# Side-chain replacements in an antibody Fv against a ChrB domain protein

A lone arginine, set in a loop rich in aspartate and glutamate, was the most distinctive residue of the site studied here. The target was a ChrB C-terminal domain-containing protein from Actinomycetes, and the binder was an antibody Fv.

Target sequence: MRWATRAGVHIDRAACAWLIRRFLDPDAEFVFVSDAAEVPADSTPFDMRGVELGHHGGDCSFETILRRHELTDPVLWRIAEIVHEADLDDERFDAPEAPGLDVVLRGLSMTGDDEHTLTISGPVFDGLYEFHRRRLLLGREPA

Starting design: VH: QVQLQQSRAELARPGASVKMSCKASGYKRKNLIMQWVKQRPGQALEWIGYIQPKKGETKNNQKFKDKATLTADKSSSTAYMQLSSLTSDDSAVYYCARGLMTNSYWGQGTTLTVSS VL: DIVLTQSPAILSVTPGDSVSLSCRASQSIINLLHWYQQRSHESPRLLITYTLLLRSGIPSRFSGNGSGTDFTLNINSVETEDFGMYFCQQIIDEPLTFGGGTKLEIK

Backbone model:
Amino acid sequence: MRWATRAGVHIDRAACAWLIRRFLDPDAEFVFVSDAAEVPADSTPFDMRGVELGHHGGDCSFETILRRHELTDPVLWRIAEIVHEADLDDERFDAPEAPGLDVVLRGLSMTGDDEHTLTISGPVFDGLYEFHRRRLLLGREPA
Amino acid sequence: QVQLQQSRAELARPGASVKMSCKASGYKRKNLIMQWVKQRPGQALEWIGYIQPKKGETKNNQKFKDKATLTADKSSSTAYMQLSSLTSDDSAVYYCARGLMTNSYWGQGTTLTVSS
Amino acid sequence: DIVLTQSPAILSVTPGDSVSLSCRASQSIINLLHWYQQRSHESPRLLITYTLLLRSGIPSRFSGNGSGTDFTLNINSVETEDFGMYFCQQIIDEPLTFGGGTKLEIK
Repeated sequence: MRWATRAGVHIDRAACAWLIRRFLDPDAEFVFVSDAAEVPADSTPFDMRGVELGHHGGDCSFETILRRHELTDPVLWRIAEIVHEADLDDERFDAPEAPGLDVVLRGLSMTGDDEHTLTISGPVFDGLYEFHRRRLLLGREPA
Repeated sequence: QVQLQQSRAELARPGASVKMSCKASGYKRKNLIMQWVKQRPGQALEWIGYIQPKKGETKNNQKFKDKATLTADKSSSTAYMQLSSLTSDDSAVYYCARGLMTNSYWGQGTTLTVSS
Repeated sequence: DIVLTQSPAILSVTPGDSVSLSCRASQSIINLLHWYQQRSHESPRLLITYTLLLRSGIPSRFSGNGSGTDFTLNINSVETEDFGMYFCQQIIDEPLTFGGGTKLEIK
């Protein structure tokens, strides 16, 4: 399926793209637009103003996607805390990884275009997921 | 050491107001959300609301909209709850809790007794 | 408001027994459910978040399952320190309501 989002990838958008490709649509193709009016008719929009899969009621777009697709993976909900804190900076969650992850992704976006940023951020979120998955299985911090 | 220290027990008359406090220490994030919860003796926990000190934003259970006022002092990492127009139904233990998720810590509780 | 109904209200067991405590929501809360323990004269203690995620320092005999509207807290081989009250809380929509509680007591 084709998915559309705003150009200028940052942490919430990168996390959403990772979530979509890993958990919703393994064949996801991403297109980057300047606003919702430019979304192709065959594309599902996310993380931009005025779309269903965007910011709602204090949630970041990552949280909205988890709610609307009713994803029950507790590791995803842990990652949602991190993405929320990095994107909204409202101190709702205690996520010590958030500032570092945000800086790295902002830096990646300065080294290439949006496709480059998504290509590199995918494995980064895979690693974040695996770390917290092992924390869940072990009941403690992984080594 | 992460701690939430709540103010001491209160005794009040019907119609009065009281203000109780919850001081956080040992946290690197001084402005994290602070929740408040009511528990009458032998009863369930009731969610009152929370305050987000960084933005000063509060969210209240509608049941407590006119009963509880939540405030915070960012410089001292202290949250406050004022209960107004007290009745015997307000007699309870009141807890503060820091955060909403996996790192939530709870204070020891403040007992409020309202009697004429 | 989302109502959480816990059952049974009282559960009497012998140490070593395994038990299941129920929490049912009035509408879907996905997996956005926390479990708390409250021992006599103590403040609540967070055990499990997001139905499944065991908080650091909580013994592995505690586990949770469920989704949607039906949730369970399991205690494998109850120990004497496990007696007390257990509450569920939903965090999907404000107000962030609690269940009525289950008292786990020694038989």

All structures and binding outcomes were computed from a model of the interface, and none was measured. Numbering ran sequentially along each chain, without an antibody scheme. Binder residues are labelled VH or VL, and unlabelled residues belong to the target.

Initially, VH faced the acidic loop around that arginine, R92, while VL covered P74 and W77. Each variant was made from the best design so far, called the template, and compared with it.

## VH L32R

In CDR-H1, VH L32 lay against E91, F93 and D94. Replacing it with arginine was predicted to diminish binding, and the template stood. The variant could not be placed reliably, so it remained unclear why a positive charge did not help beside this acidic loop.

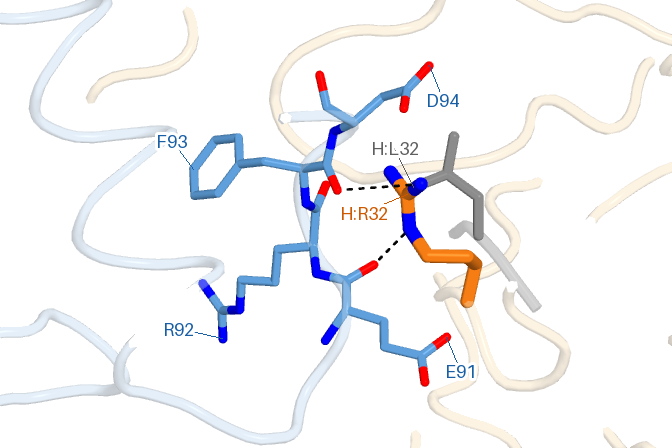
VH L32R near E91, R92, F93 and D94, with the old side chain gray, the new one orange and target residues blue. Throughout, dashed lines are the polar contacts of just the one model drawn; a bond that most other predictions lack is treated as absent in the text.

## VL Y50N

The ring of VL Y50, in CDR-L2, rested on P74 and W77, and the residue hydrogen-bonded to E81. The asparagine variant was expected to be a weaker binder and was set aside. Its pose was uncertain, but a short amide probably could not cover the same proline and tryptophan surface.

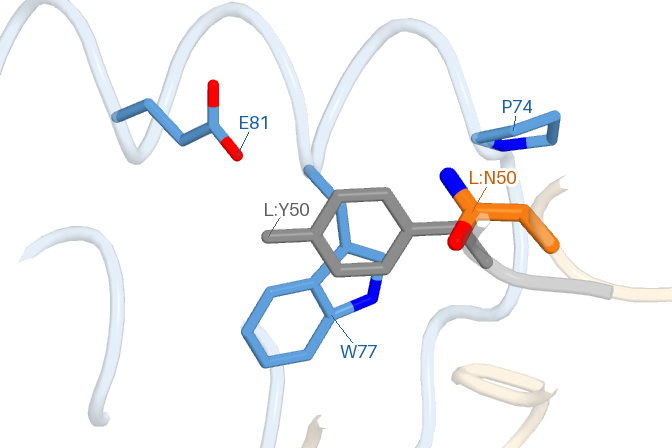
VL Y50N beside P74, W77 and E81.

## VH R29H

Histidine replaced VH R29, a CDR-H1 residue that leaned on E85 and formed a salt bridge with it. The modelled interface deteriorated, so arginine stayed. No dependable structure emerged, although a shorter, mostly neutral histidine would be unlikely to preserve that bridge.

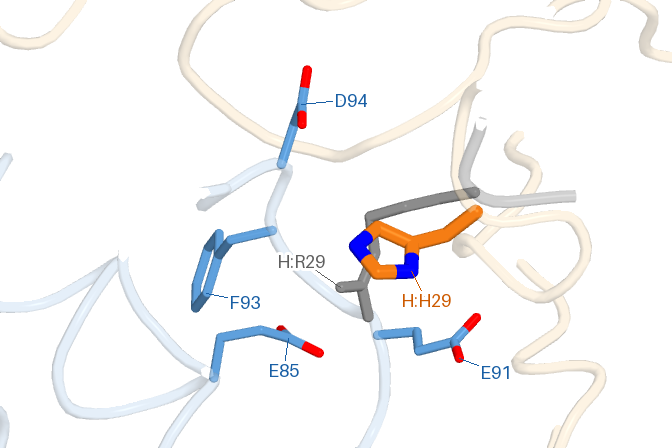
VH R29H with E85, E91, F93 and D94.

## VL L53E

VL L53 of CDR-L2 made a hydrophobic contact with L136. Glutamate here was predicted to be damaging and was not kept. The geometry was unresolved, but placing a carboxylate against a nonpolar surface plausibly carried a desolvation cost.

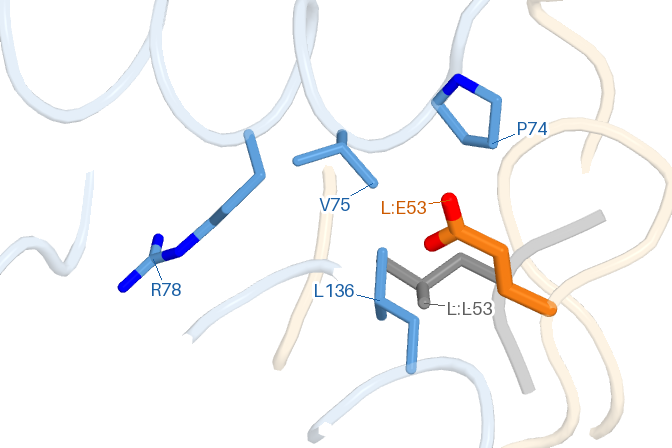
VL L53E near P74, V75, R78 and L136.

## VH L32Y

VH L32, the leucine against E91, F93 and D94, was next changed to tyrosine. A weaker binder was expected, and leucine remained. Without a trustworthy pose, the result suggested only that the starting loop accommodated leucine more readily than larger, more polar residues.

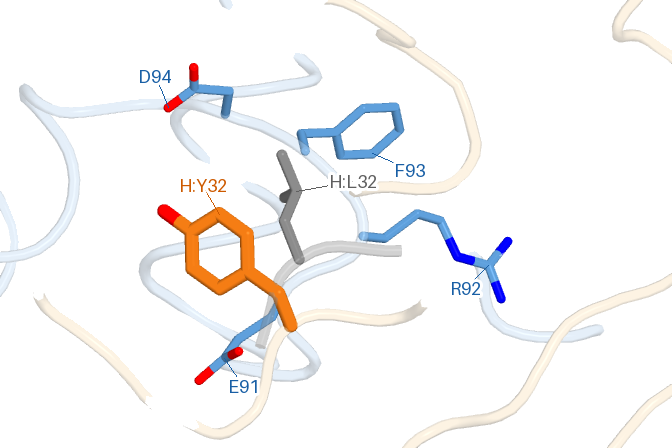
VH L32Y beside E91, R92, F93 and D94.

## VL N31P

In CDR-L1, VL N31 touched T72 and hydrogen-bonded to its backbone and to W77. Proline was predicted to diminish binding and was discarded. Its contacts could not be assigned, but it lacks hydrogen-bond donors and constrains the backbone, either of which might have mattered.

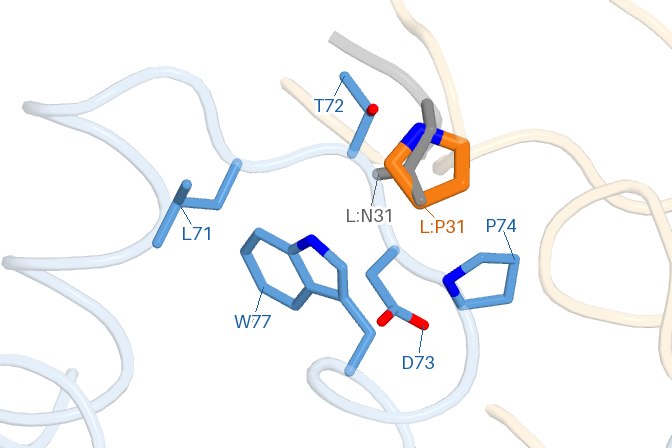
VL N31P with L71, T72, D73, P74 and W77.

## VL Y50G

Glycine replaced VL Y50, which contacted P74, W77 and E81. The prediction was that this would be damaging, leaving the template unchanged. The pose was again uncertain, and loss of the aromatic ring offered an explanation shared with asparagine.

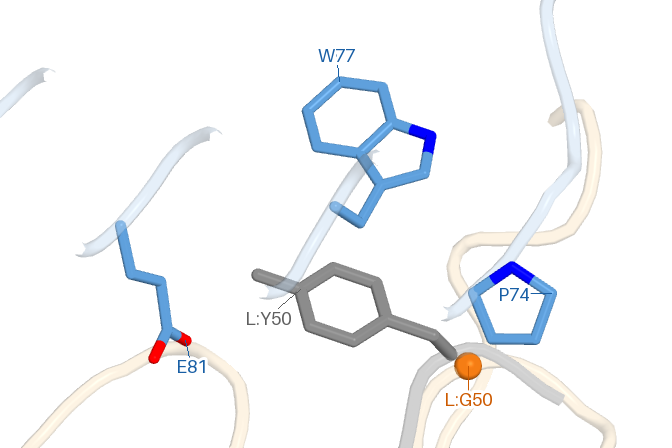
VL Y50G near P74, W77 and E81.

## VH Q52N

VH Q52, in CDR-H2, lay against D90 and hydrogen-bonded to its backbone. Shortening it to asparagine was predicted to boost binding, and this variant became the template.

VH N52 kept the hydrogen bond and now rested on E91, as did VH I33. VH R29 gained a bond to the F93 backbone, while the bond to the D89 backbone passed from VH K54 to VH K55. The shorter amide may have let the acidic loop settle more closely against VH.

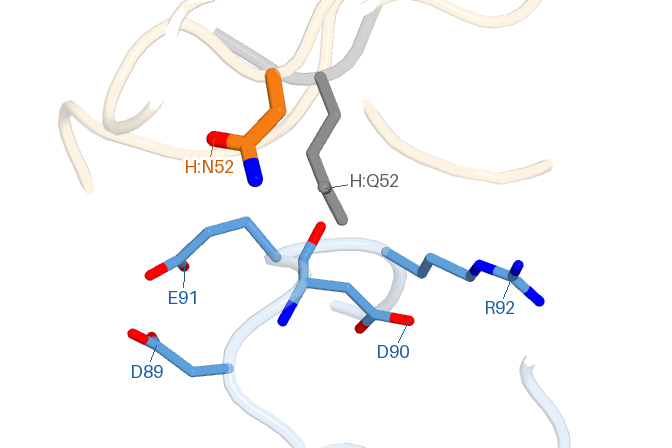
VH Q52N beside D89, D90, E91 and R92.

## VL N31P with VH N52 in place

On the new template, proline again replaced VL N31, which still bonded to the T72 backbone and W77. The modelled interface deteriorated sharply, and asparagine was retained. No reliable pose was obtained, but the change in VH apparently had not made this VL residue dispensable.

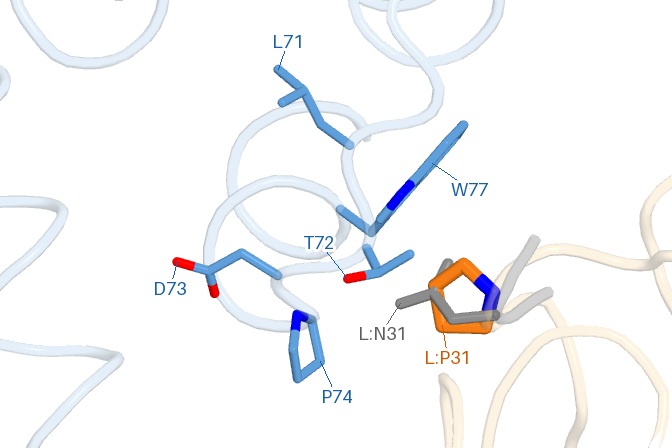
VL N31P near target residues L71 to P74 and W77.

## VH M101R

VH M101 of CDR-H3 had touched E81 and F93 at the start but had no consistent partner in this template. Arginine was predicted to be advantageous and was carried forward.

VH R101 formed a salt bridge with E63 and lay along E81 and F93. Its long side chain probably supplied enough packing and charge pairing to outweigh the nearby positive charges of R67 and R92.

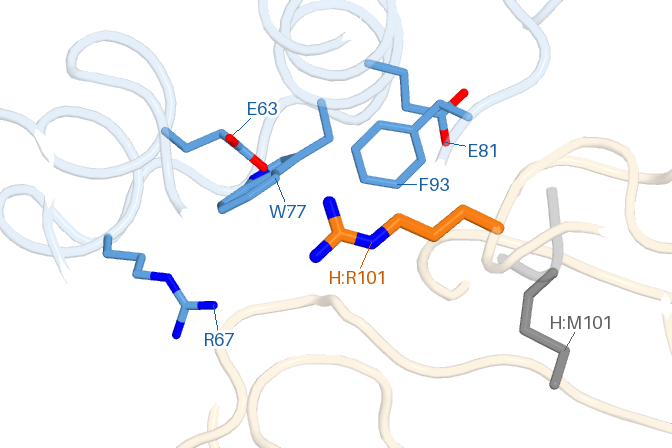
VH M101R among E63, R67, W77, E81 and F93.

## VH N31S + L32R + L100Y

Serine replaced VH N31, which touched E91, and arginine replaced VH L32, which touched F93 and D94. In CDR-H3, tyrosine replaced VH L100, which lay against R92 and F93 and shared a backbone hydrogen bond with R92. The combination was expected to be a stronger binder and became the template.

VH S31 bonded to the backbones of E91 and R92 and contacted F93. VH Y100 covered R92 and F93, whereas VH R32 only grazed E91. VH E57 gained a salt bridge with R92, but VH R29 lost its bridges to E85 and E91, and VH I33 lost a backbone bond to E91. The small serine may have helped reseat the loop, although no replacement could be credited alone. VH L32R, unfavorable by itself earlier, was either suited to this setting or offset by its companions.

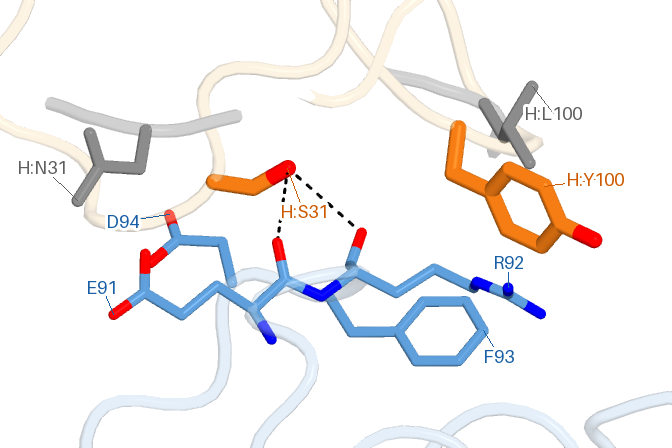
VH N31S + L100Y near E91, R92, F93 and D94, with the old binder laid onto the new pose.

## VH I33P

Proline replaced VH I33, a CDR-H1 residue resting on R92. It was predicted to be tolerated, with little change either way, and the template kept isoleucine.

VH P33 preserved the contact. VH R32 gained a salt bridge with E85 and bonds to the E91 and F93 backbones, while VH S31 lost its hold on R92 and F93. These shifts may have roughly cancelled.

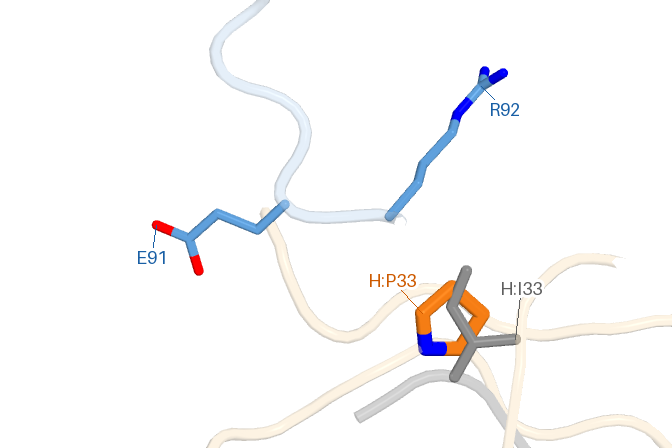
VH I33P beside E91 and R92.

## VL Y50D

VL Y50, still covering P74 and W77 and bonded to E81, was changed to aspartate. Predicted binding diminished, and the variant was dropped. VL D50 merely brushed P74. As with asparagine and glycine, the missing ring was the likely cause, perhaps compounded here by repulsion from E81.

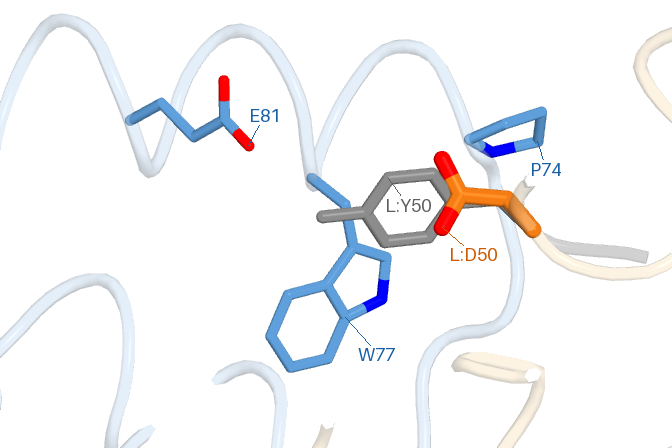
VL Y50D with P74, W77 and E81.

## VL N31P with the revised VH loops

VL N31 had kept its bonds to T72 and W77 through the VH changes, and proline was tried in this setting too. The variant was expected to be a far weaker binder and was rejected.

VL P31 still touched T72 but made neither hydrogen bond, and the salt bridge between VL D93 and R67 disappeared. Packing alone seemed a poor substitute for the amide's polar contacts.

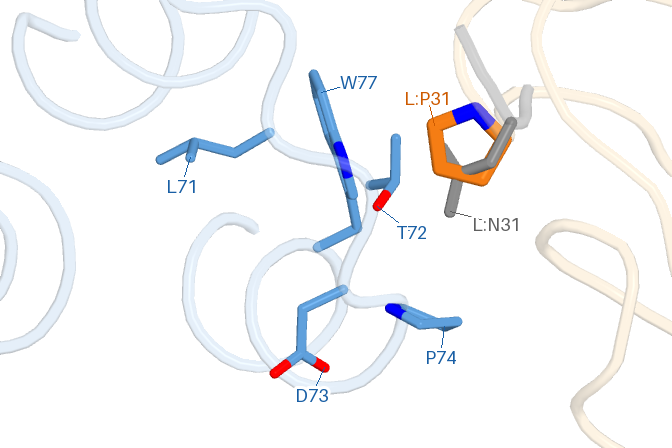
VL N31P alongside L71, T72, D73, P74 and W77.

## VL L96R

VL L96, in CDR-L3, had no persistent contact with the target. Its replacement by arginine was predicted to boost binding and entered the template.

VL R96 had no regular target partner either. Elsewhere, VH K30 gained contacts with E91 and D94, and VH R101 reached W77, while losses included the VL Y50 bond to E81 and the VL D93 bridge to R67. The contacts did not clearly explain the gain, though an indirect shift of the loops or general attraction to the acidic target was possible.

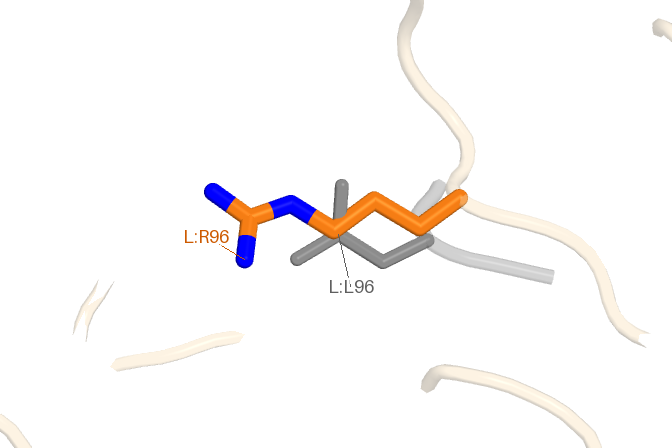
VL L96R, with no target residue close enough to be drawn.

## VH R29S + S31N + R101Y

Before these replacements, VH R29 touched D94, and VH S31 engaged the stretch from E91 to D94, largely through hydrogen bonds. VH R101 paired with E63 and lay on W77 and F93. Together the changes were predicted to be damaging, and none was kept.

VH S29 had no lasting contact, VH N31 scarcely reached E91, and VH K30 lost its contacts. VH Y101 retained the aromatic neighbors and hydrogen-bonded to E63 and R67, but could not form a salt bridge. A looser CDR-H1, the lost charge pair or both might have been responsible.

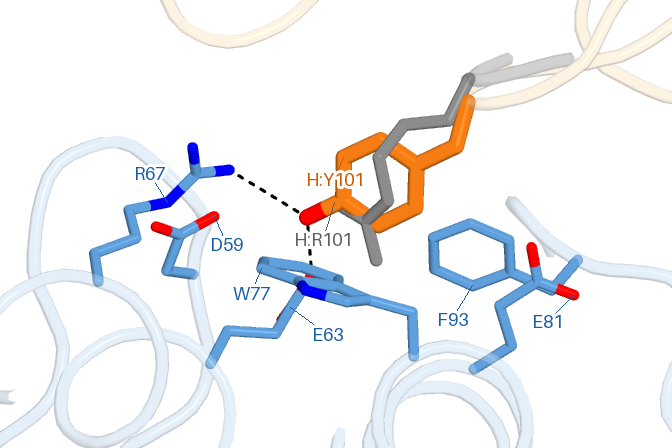
VH R101Y among D59, E63, R67, W77, E81 and F93.

## VL I30K + L52V + R55Y

VL I30 of CDR-L1 lay against R67 and E70. In CDR-L2, VL L52 rested on P74 and VL R55 skimmed E141. With lysine, valine and tyrosine in their respective places, the modelled interface deteriorated greatly, and the template stood.

VL K30 bonded to the backbones of R67 and H69, VL V52 hardly reached P74, and VL Y55 found no stable partner. New VH contacts with R92 and D59 did not compensate. Reduced hydrophobic packing was a plausible cause, but the individual effects could not be separated.

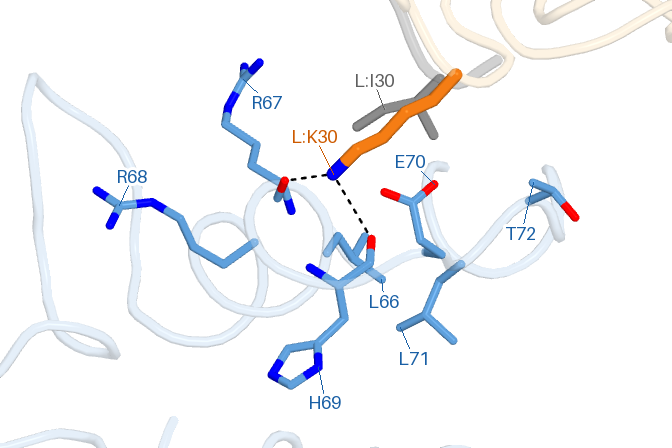
VL I30K beside target residues L66 to T72.

## VH N31S + L32R + Q52N + L100Y + M101R and VL L96R

The best design combined these replacements and was expected to be a far stronger binder than the starting Fv, with a confidently modelled interface.

Final sequence: VH: QVQLQQSRAELARPGASVKMSCKASGYKRKSRIMQWVKQRPGQALEWIGYINPKKGETKNNQKFKDKATLTADKSSSTAYMQLSSLTSDDSAVYYCARGYRTNSYWGQGTTLTVSS VL: DIVLTQSPAILSVTPGDSVSLSCRASQSIINLLHWYQQRSHESPRLLITYTLLLRSGIPSRFSGNGSGTDFTLNINSVETEDFGMYFCQQIIDEPRTFGGGTKLEIK

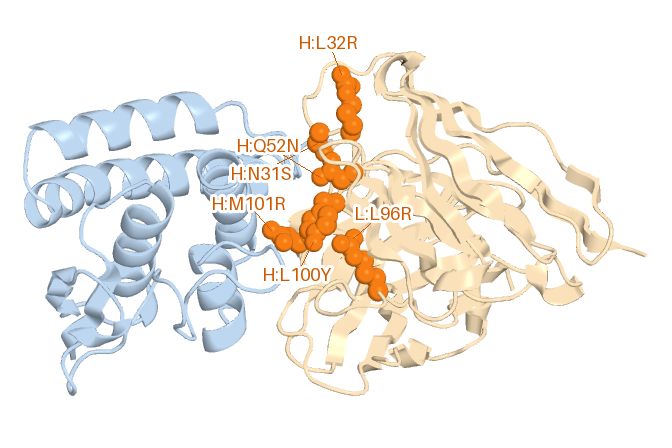
The whole final complex, with the target pale blue, the binder pale orange and side chains that differ from the start as orange spheres.

Along the acidic loop, the predictions favored short polar residues that bonded to the target backbone: asparagine at VH 52 and, with less direct support, serine at VH 31. Around them, VH K54 paired with D89 and E91, while VH I33 and VH Y100 contacted R92. Arginine was favored at VH 101, where it reached E63, W77 and F93, and at VL 96 for less evident reasons. Positive charge was no general remedy, however, since VH L32R alone lowered predicted binding.

Around P74 and W77, the predictions favored an aromatic ring at VL 50, a hydrogen-bonding amide at VL 31 and a hydrophobic residue at VL 53, and probably also at VL 30 and VL 52. They argued against small or acidic residues at VL 50, glutamate at VL 53, histidine in place of VH R29 and, most strongly, proline at VL 31.